The target is an antibiotic biosynthesis monooxygenase from Pseudomonadota, and the binder is a 66-residue minibinder.

Target sequence: MSDQIEVVAVLQAKPGHEAALEAAAKACIAPTRAENGCISYVLHVDTNKAGKLVFIESWTDKPALDAHMQTAHFKTLAGQLEELVDGGASAVTIDVLKKIA

Starting binder, the first incumbent: SRERKEELERRFEESVQNFIRNILEFARLVRTGGGVSEKEVREFFGFLRIMLKMLRKDFEAILAAR

A model of the two together, with the target as the first chain:
């Protein structure tokens, strides 16, 4: 079993904040991809629900993910979620997963 | 296994230290800074909410280990 982990994070924009949330999320992409231990970091939009964004990520191990959460670009995005996400930052879902097949 | 559980416990302690450090750094900014805006306050607590979610997951992993 590898130490590699997968992350799925779901963000639903408040009505009227869809473009702002998308812009905030996109700003996090390039600096995150430059981090040691980031294997992939891809932003998706749900084709059936307006303003629903999904990050699908792969990290070499848990320490790499932990380091990511201490970066300025992560803190900036995480701080914006309270204002931009429907239900605030508390409504964001994050699943940390290991591939088993 | 006990080795895996001990590793998860170490990771949890490290996550707690990071959580505390961020709070202390913010408290210093409030005390010494030229002011902390309402926006900065909202952003800090938004960040803390995300960190708290991750901290809870780290703890739950310990409870699930055998």
């Amino acid at each position: 079993m590898s130490d590699q982990i997968e992350v799925v994070a779901v963000l639903q924009a408040k009505p009227g904040h869809e473009a702002a949330l998308e812009a905030a999320a996109k700003a996090c992409i390039a600096p995150t991809r430059a981090e040691n231990g980031c294997i992939s970091y891809v932003l998706h939009v749900d084709t059936n629900k307006a303003g629903k964004l999904v990050f699908i990520e792969s990290w070499t191990d848990k320490p790499a993910l932990d380091a990511h959460m201490q970066t300025a670009h992560f803190k900036t995005l995480a701080g914006q979620l309270e204002e931009l996400v429907d239900g605030g930052a508390s409504a964001v879902t994050i699943d940390v997963l290991k591939k088993i097949a | 296994s006990r080795e895996r559980k001990e590793e998860l416990e170490r990771r949890f302690e490290e996550s707690v230290q990071n959580f505390i450090r961020n709070i202390l750094e913010f408290a210093r900014l409030v005390r010494t800074g030229g002011g902390v805006s309402e926006k900065e306050v909202r952003e800090f607590f938004g960040f803390l909410r995300i960190m708290l979610k991750m901290l809870r997951k780290d703890f739950e992993a310990i409870l699930a280990a055998r």

Everything here is computed: the structures are models, and each verdict comes from a prediction model's score of the interface, not from an assay.

### Variant 1: I50Y

This mutation is in helix 2 of the binder, and it is predicted to be strongly damaging, so the incumbent stays. I50 sits against the target's F74, L81, A89 and V92, a greasy pocket. The model doesn't place Y50 confidently, so its new contacts are unknown. A likely reason is that tyrosine is too bulky and too polar for a space that isoleucine fills.

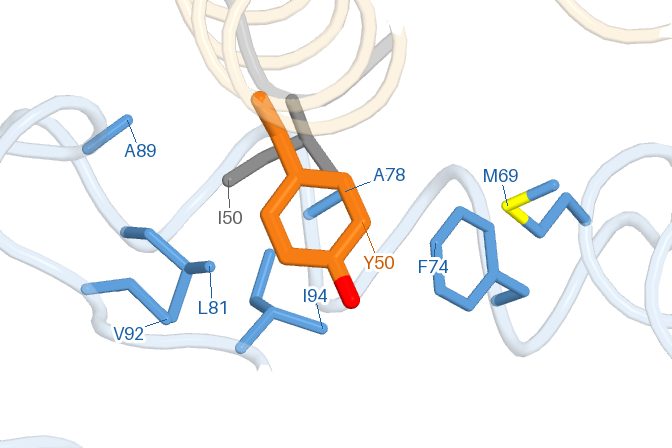
I50Y in close-up, with the old side chain gray, the new one orange and target residues including F74, L81, A89 and V92 blue. Throughout, dashed lines are the polar contacts of just the one model drawn; the text goes by what most predictions agree on, which may be fewer bonds.

### Variant 2: R11K, F47H, K53L

One mutation is in helix 1 (R11K) and two are in helix 2. Predicted binding is weaker, and the incumbent stays. R11 only grazes the target's P63. F47 rests on F74, K75 and A78, while the K53 side chain hydrogen-bonds to the backbone of S90 and V92. The variant has no reliable pose. Leucine can't make K53's hydrogen bonds, and histidine is more polar than phenylalanine, but the three effects can't be separated.

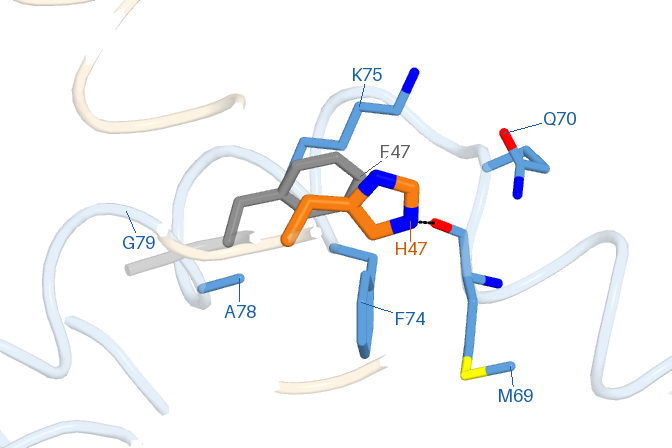
F47H in close-up, with target residues including F74, K75 and A78.

### Variant 3: D58Y

D58 is in helix 2, and replacing it with tyrosine is predicted to be damaging. The incumbent stays. D58 forms a salt bridge with the target's K62, although the target's D66, also negative, is close by. Where Y58 goes is uncertain, but tyrosine carries no charge to pair with K62, which probably accounts for the loss.

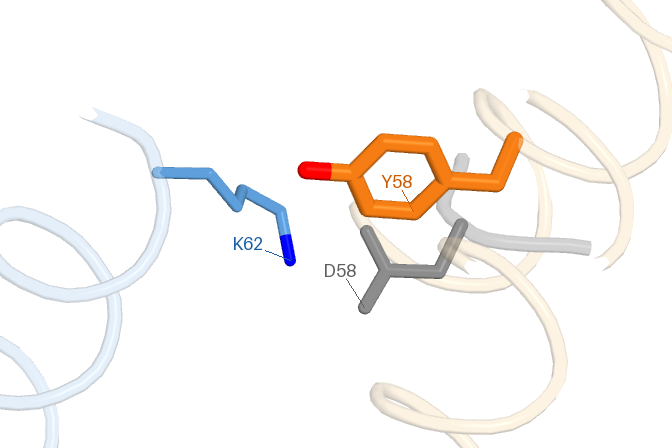
D58Y in close-up, with the target's K62.

### Variant 4: R21T, R42F, K57E

R21 is in helix 1, R42 and K57 in helix 2. Together these mutations come out behind in the prediction, and the incumbent stays. R21 has no steady contact and R42 only brushes E82 and E83. K57 does more: its side chain hydrogen-bonds to the backbone of I94 and lies against that residue. The new pose is unclear. The target's D95 is nearby, so a negative E57 may be unwelcome, though the blame could lie with any of the three.

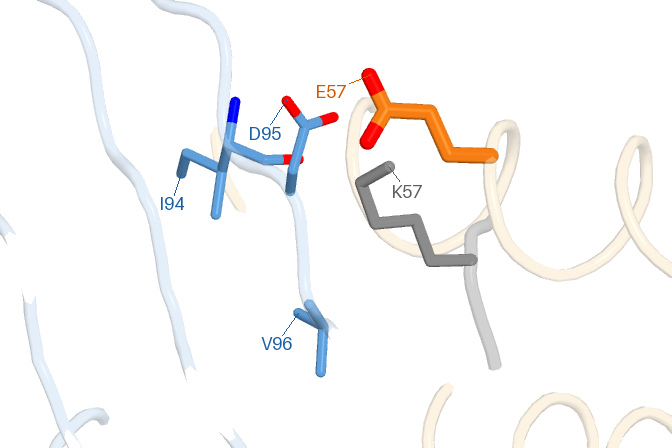
K57E in close-up, with the target's I94, D95 and V96.

### Variant 5: R42H, G46N

Both mutations are in helix 2, and the pair is predicted to be badly damaging. The incumbent stays. R42 lightly touches the acidic E82 and E83, and G46 passes close to A78, E82 and A89. The model offers no dependable placement for either new residue. Asparagine may be too large where glycine sits so near the target, but R42H could contribute as well.

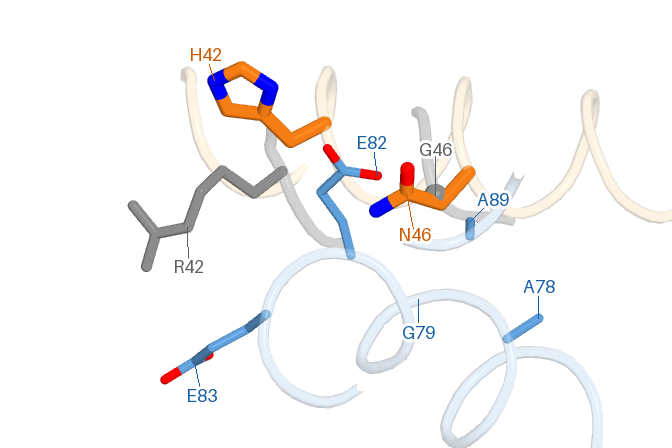
G46N and R42H in close-up, with target residues including A78, E82, E83 and A89.

### Variant 6: N18P, F47L

N18 is in helix 1 and F47 in helix 2. This variant's predicted affinity decreases, leaving the incumbent in place. N18 sits against the target's Q70, and P18 keeps only a loose touch there and at D66. L47 still meets F74 and K75 but loses A78, while M54 gains V96. Proline tends to disturb a helix, and leucine lacks phenylalanine's aromatic ring. Either change could be responsible.

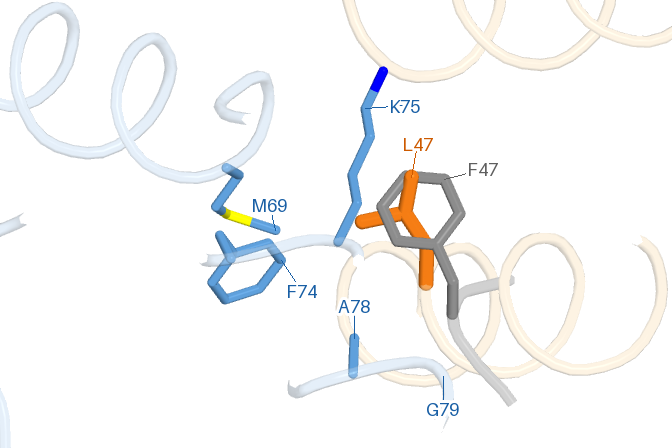
F47L in close-up, with target residues including F74, K75 and A78.

### Variant 7: R21K, M51K, K53S

R21K is in helix 1, the other two in helix 2. The combination is predicted to be damaging, and the incumbent holds. R21 has no steady contact, M51 lightly touches M69 and Q70, and K53 hydrogen-bonds to the backbone of S90 and V92. The variant's pose isn't trustworthy. Serine is probably too short to replace K53's reach, but the other mutations can't be cleared.

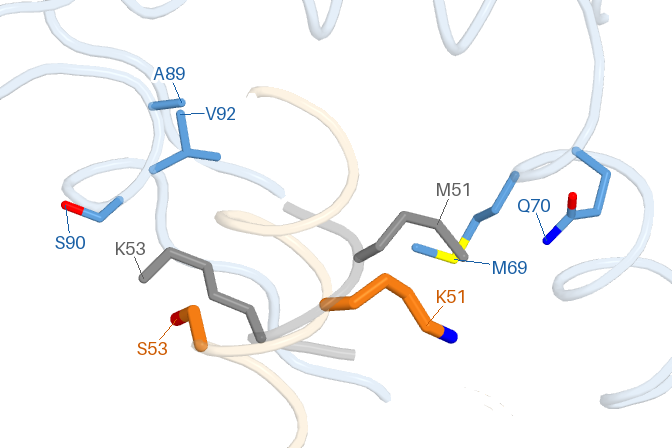
K53S and M51K in close-up, with target residues including M69, S90 and V92.

### Variant 8: R11K, F47W, I50S

R11K is in helix 1, F47W and I50S in helix 2. Predicted binding is much weaker, so the incumbent remains. R11 grazes P63, F47 covers F74, K75 and A78, and I50 fills the pocket of F74, L81, A89 and V92. No confident pose emerges. Small, polar serine is a plausible culprit in that greasy pocket, though this variant alone doesn't prove it.

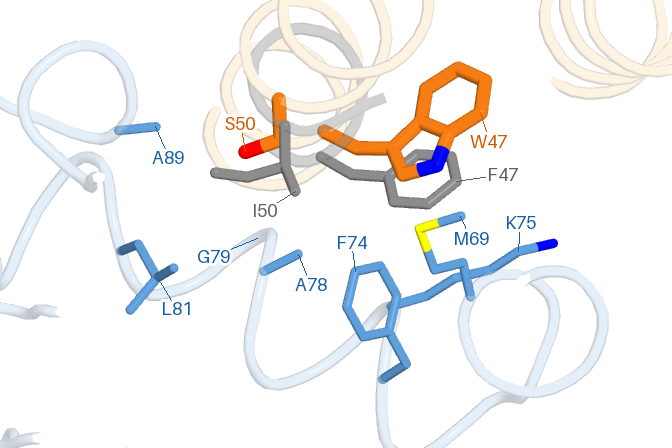
F47W and I50S laid onto the earlier design's pose, with target residues including F74, K75, L81 and A89.

### Variant 9: F47W

Here the helix 2 mutation F47W is tested alone, and it is predicted to be advantageous. It becomes the new incumbent. W47 keeps F74 and K75, loses A78, and adds a side-chain hydrogen bond to the backbone of M69. Nearby, E43 swaps G79 for K75 and T76, the G46 backbone hydrogen-bonds to E82, and I50 loses L81 and V92. Tryptophan's large aromatic surface and its ability to hydrogen-bond probably outweigh those losses.

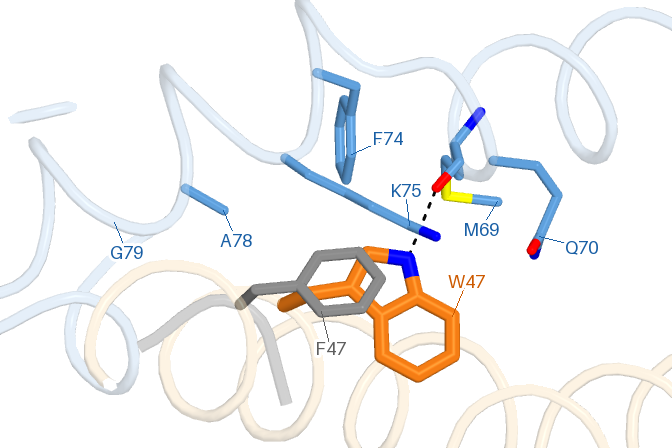
F47W in close-up, with target residues including M69, F74, K75 and A78.

### Variant 10: N22D

N22 is in helix 1, and its change to aspartate is predicted to be damaging. The W47 incumbent stays. N22 hydrogen-bonds to both Q70 and K75 of the target, whereas D22 only skims Q70. The simplest inference is that losing those two hydrogen bonds costs more than the new negative charge returns.

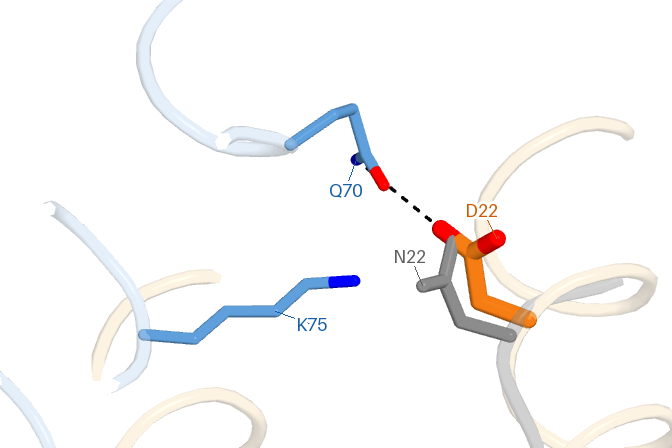
N22D in close-up, with the target's Q70 and K75.

### Variant 11: I50Y

This is the first variant's mutation again, now beside W47, and it is again predicted to be strongly damaging. The incumbent is unchanged. I50 now contacts F74 and A78, and Y50 once more has no reliable pose. Tyrosine's size and polarity again look like the problem, whichever aromatic residue is at position 47.

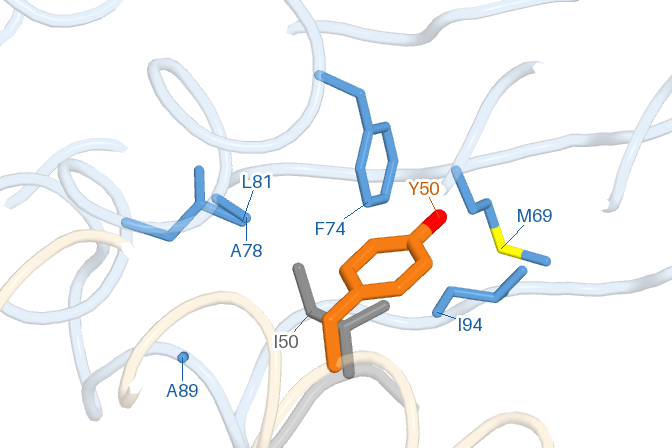
I50Y in close-up, with target residues including F74 and A78.

### Variant 12: D58E

D58E, in helix 2, keeps the charge and lengthens the side chain. It comes out behind in the prediction, and the incumbent stays. E58 retains the salt bridge with K62, and S15 and E43 gain hydrogen bonds to K62 and T76. However, R42 loses its salt bridge with E83, and G46 its backbone hydrogen bond to E82. The extra length may shift the fit, but the contacts don't settle it.

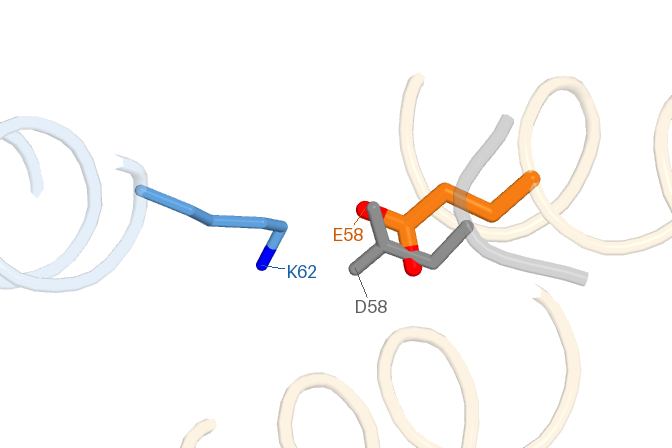
D58E in close-up, with the target's K62.

### Variant 13: M51I

M51 is in helix 2, and the isoleucine version is predicted to be damaging, so the incumbent stays. Both residues rest on the target's M69, and I50 even regains L81 and V92. Against that, R42 loses its salt bridge with E83 and G46 its hydrogen bond to E82. Those losses may matter, but position 51's own contact explains nothing.

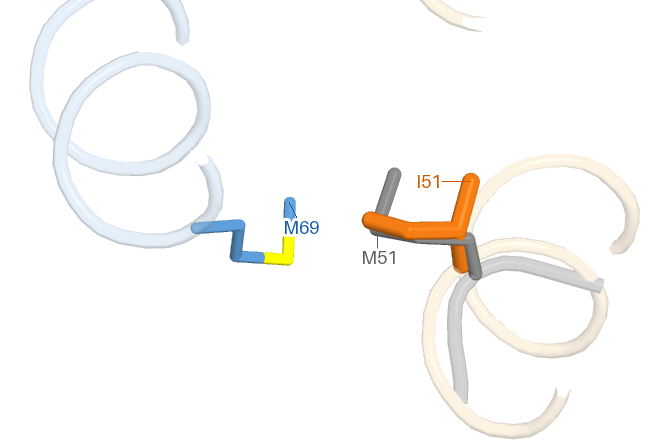
M51I in close-up, with the target's M69.

### Variant 14: E14R, G46S, W47F

E14R is in helix 1, G46S and W47F in helix 2. Predicted affinity increases, and this becomes the incumbent. R14 has no steady contact, like E14 before it. The S46 side chain hydrogen-bonds to the backbone of A78 and E82, and S46 also touches G79. F47 gives up the bond to M69 but regains A78, and I50 recovers L81 and V92. Serine's small polar group seems to suit this spot, though credit can't be divided among the three.

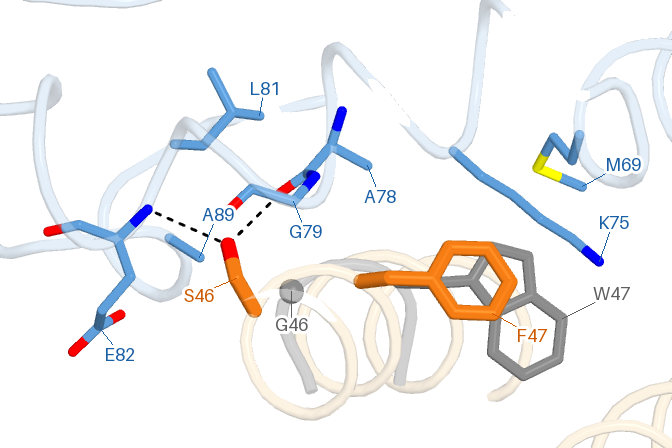
W47F and G46S in close-up, with target residues including M69, A78, G79 and E82.

### Variant 15: N22D, K57N

N22D is in helix 1 and K57N in helix 2. Together they are predicted to be damaging, and the incumbent stays. D22 forms a salt bridge with K75 but loses Q70. K57 gives up a salt bridge with D95, and N57 merely grazes I94 and V96. The lost contacts probably outweigh the new salt bridge, but the pair doesn't show which mutation costs more.

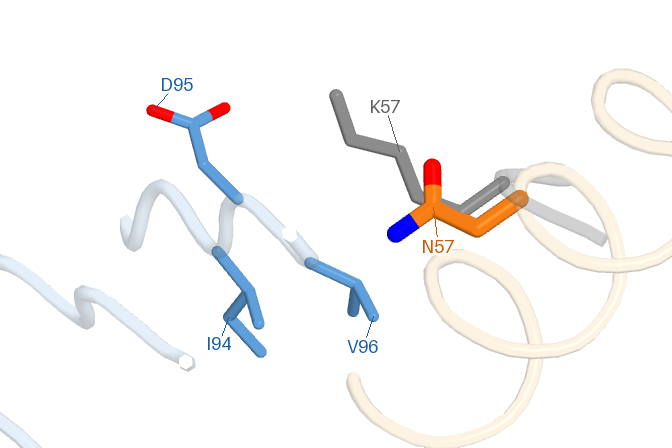
K57N in close-up, with the target's I94, D95 and V96.

### Variant 16: R11N, K57N

K57N returns, this time with R11N in helix 1. Predicted binding is stronger, and the variant becomes the incumbent. N11 still rests on the target's K62. N57 loses the salt bridge with D95, but its side chain hydrogen-bonds to the backbone of I94. R14 now reaches P63 and D66, while E7 comes uncomfortably close to D3, a like charge. Taking a positive charge away from K62 may help, but the two mutations aren't separated.

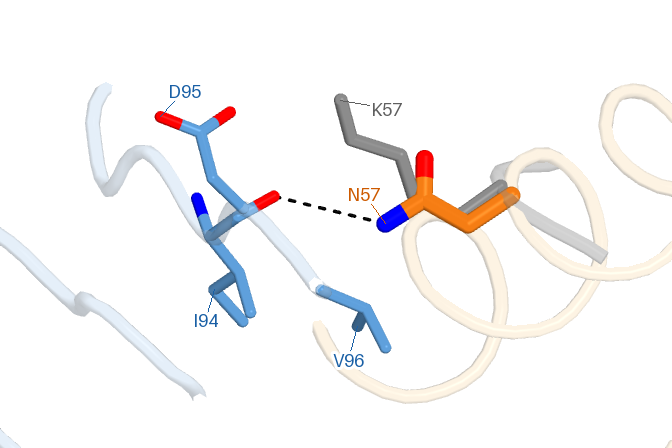
K57N in close-up, with the target's I94, D95 and V96.

### Variant 17: I62V

I62 is in helix 2, and trimming it to valine is predicted to be tolerated, with essentially no change. The incumbent stays. Neither side chain has a steady contact with the target, which fits the flat result.

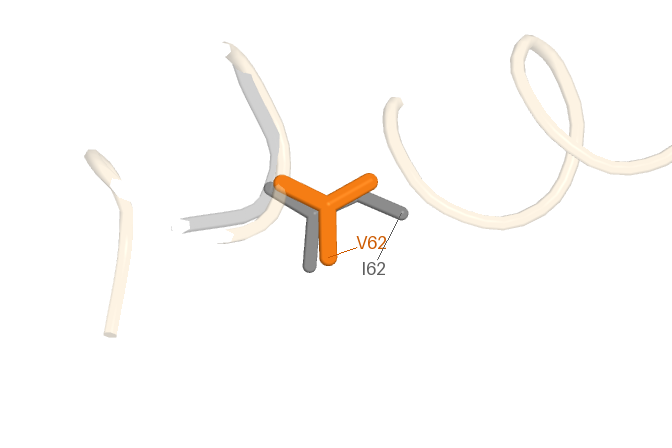
I62V in close-up, with no target residue close enough to be drawn.

### Variant 18: S37T

S37 is in the loop between the helices, and threonine there is predicted to be neutral. The incumbent keeps its place. Neither residue meets the target steadily. M51 loses its contact with M69, apparently at little cost.

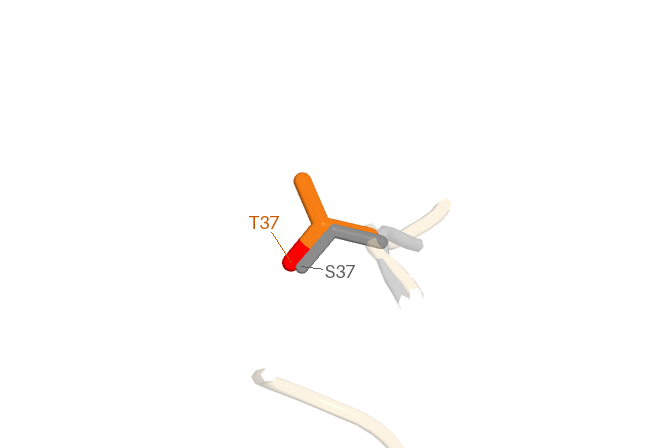
S37T in close-up, with no target residue close enough to be drawn.

### The design that comes out on top

The overall best is the R11N, K57N variant, which also carries R14, S46 and F47. Its predicted binding is far stronger than the starting design's.

Final binder: SRERKEELERNFERSVQNFIRNILEFARLVRTGGGVSEKEVREFFSFLRIMLKMLRNDFEAILAAR

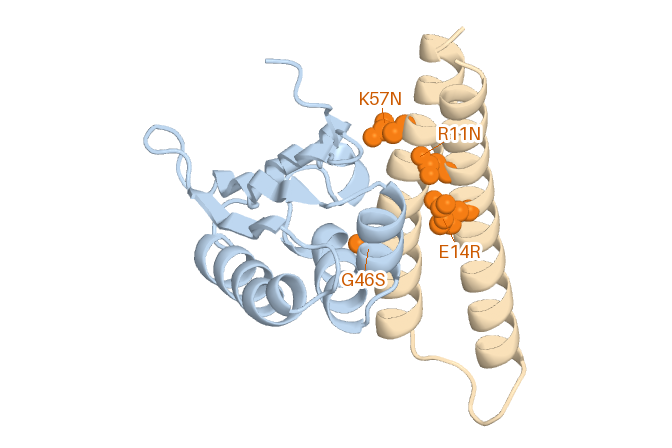
The whole final complex, with the target pale blue, the binder pale orange and the side chains that differ from the start shown as orange spheres.

### What this target wants from a binder

The predictions favor a greasy center on helix 2. Position 50 wants a compact hydrophobic residue such as isoleucine for F74, L81, A89 and V92. Tyrosine fails there twice, and serine appears only in a losing combination. Position 47 wants a large aromatic: both F and W work, while H and L occur only in losing mixtures.

Around that center, polar side chains need the right shape as well as the right charge. N22 is best kept for Q70 and K75, since aspartate loses alone and in company. D58 pairs with K62, and neither tyrosine nor the longer glutamate replaces it well. K53 looks worth keeping for the backbone of S90 and V92, although it is never tested alone.

Some lessons are more tentative. Serine at 46 appears in a winning combination and asparagine in a losing one, which suggests keeping that spot small. Asparagine at 57 wins with R11N but loses with N22D, so its value is unproven, and glutamate near D95 looks risky. R42 seems useful opposite E82 and E83. Positions 37 and 62 offer little to gain from the conservative changes tried.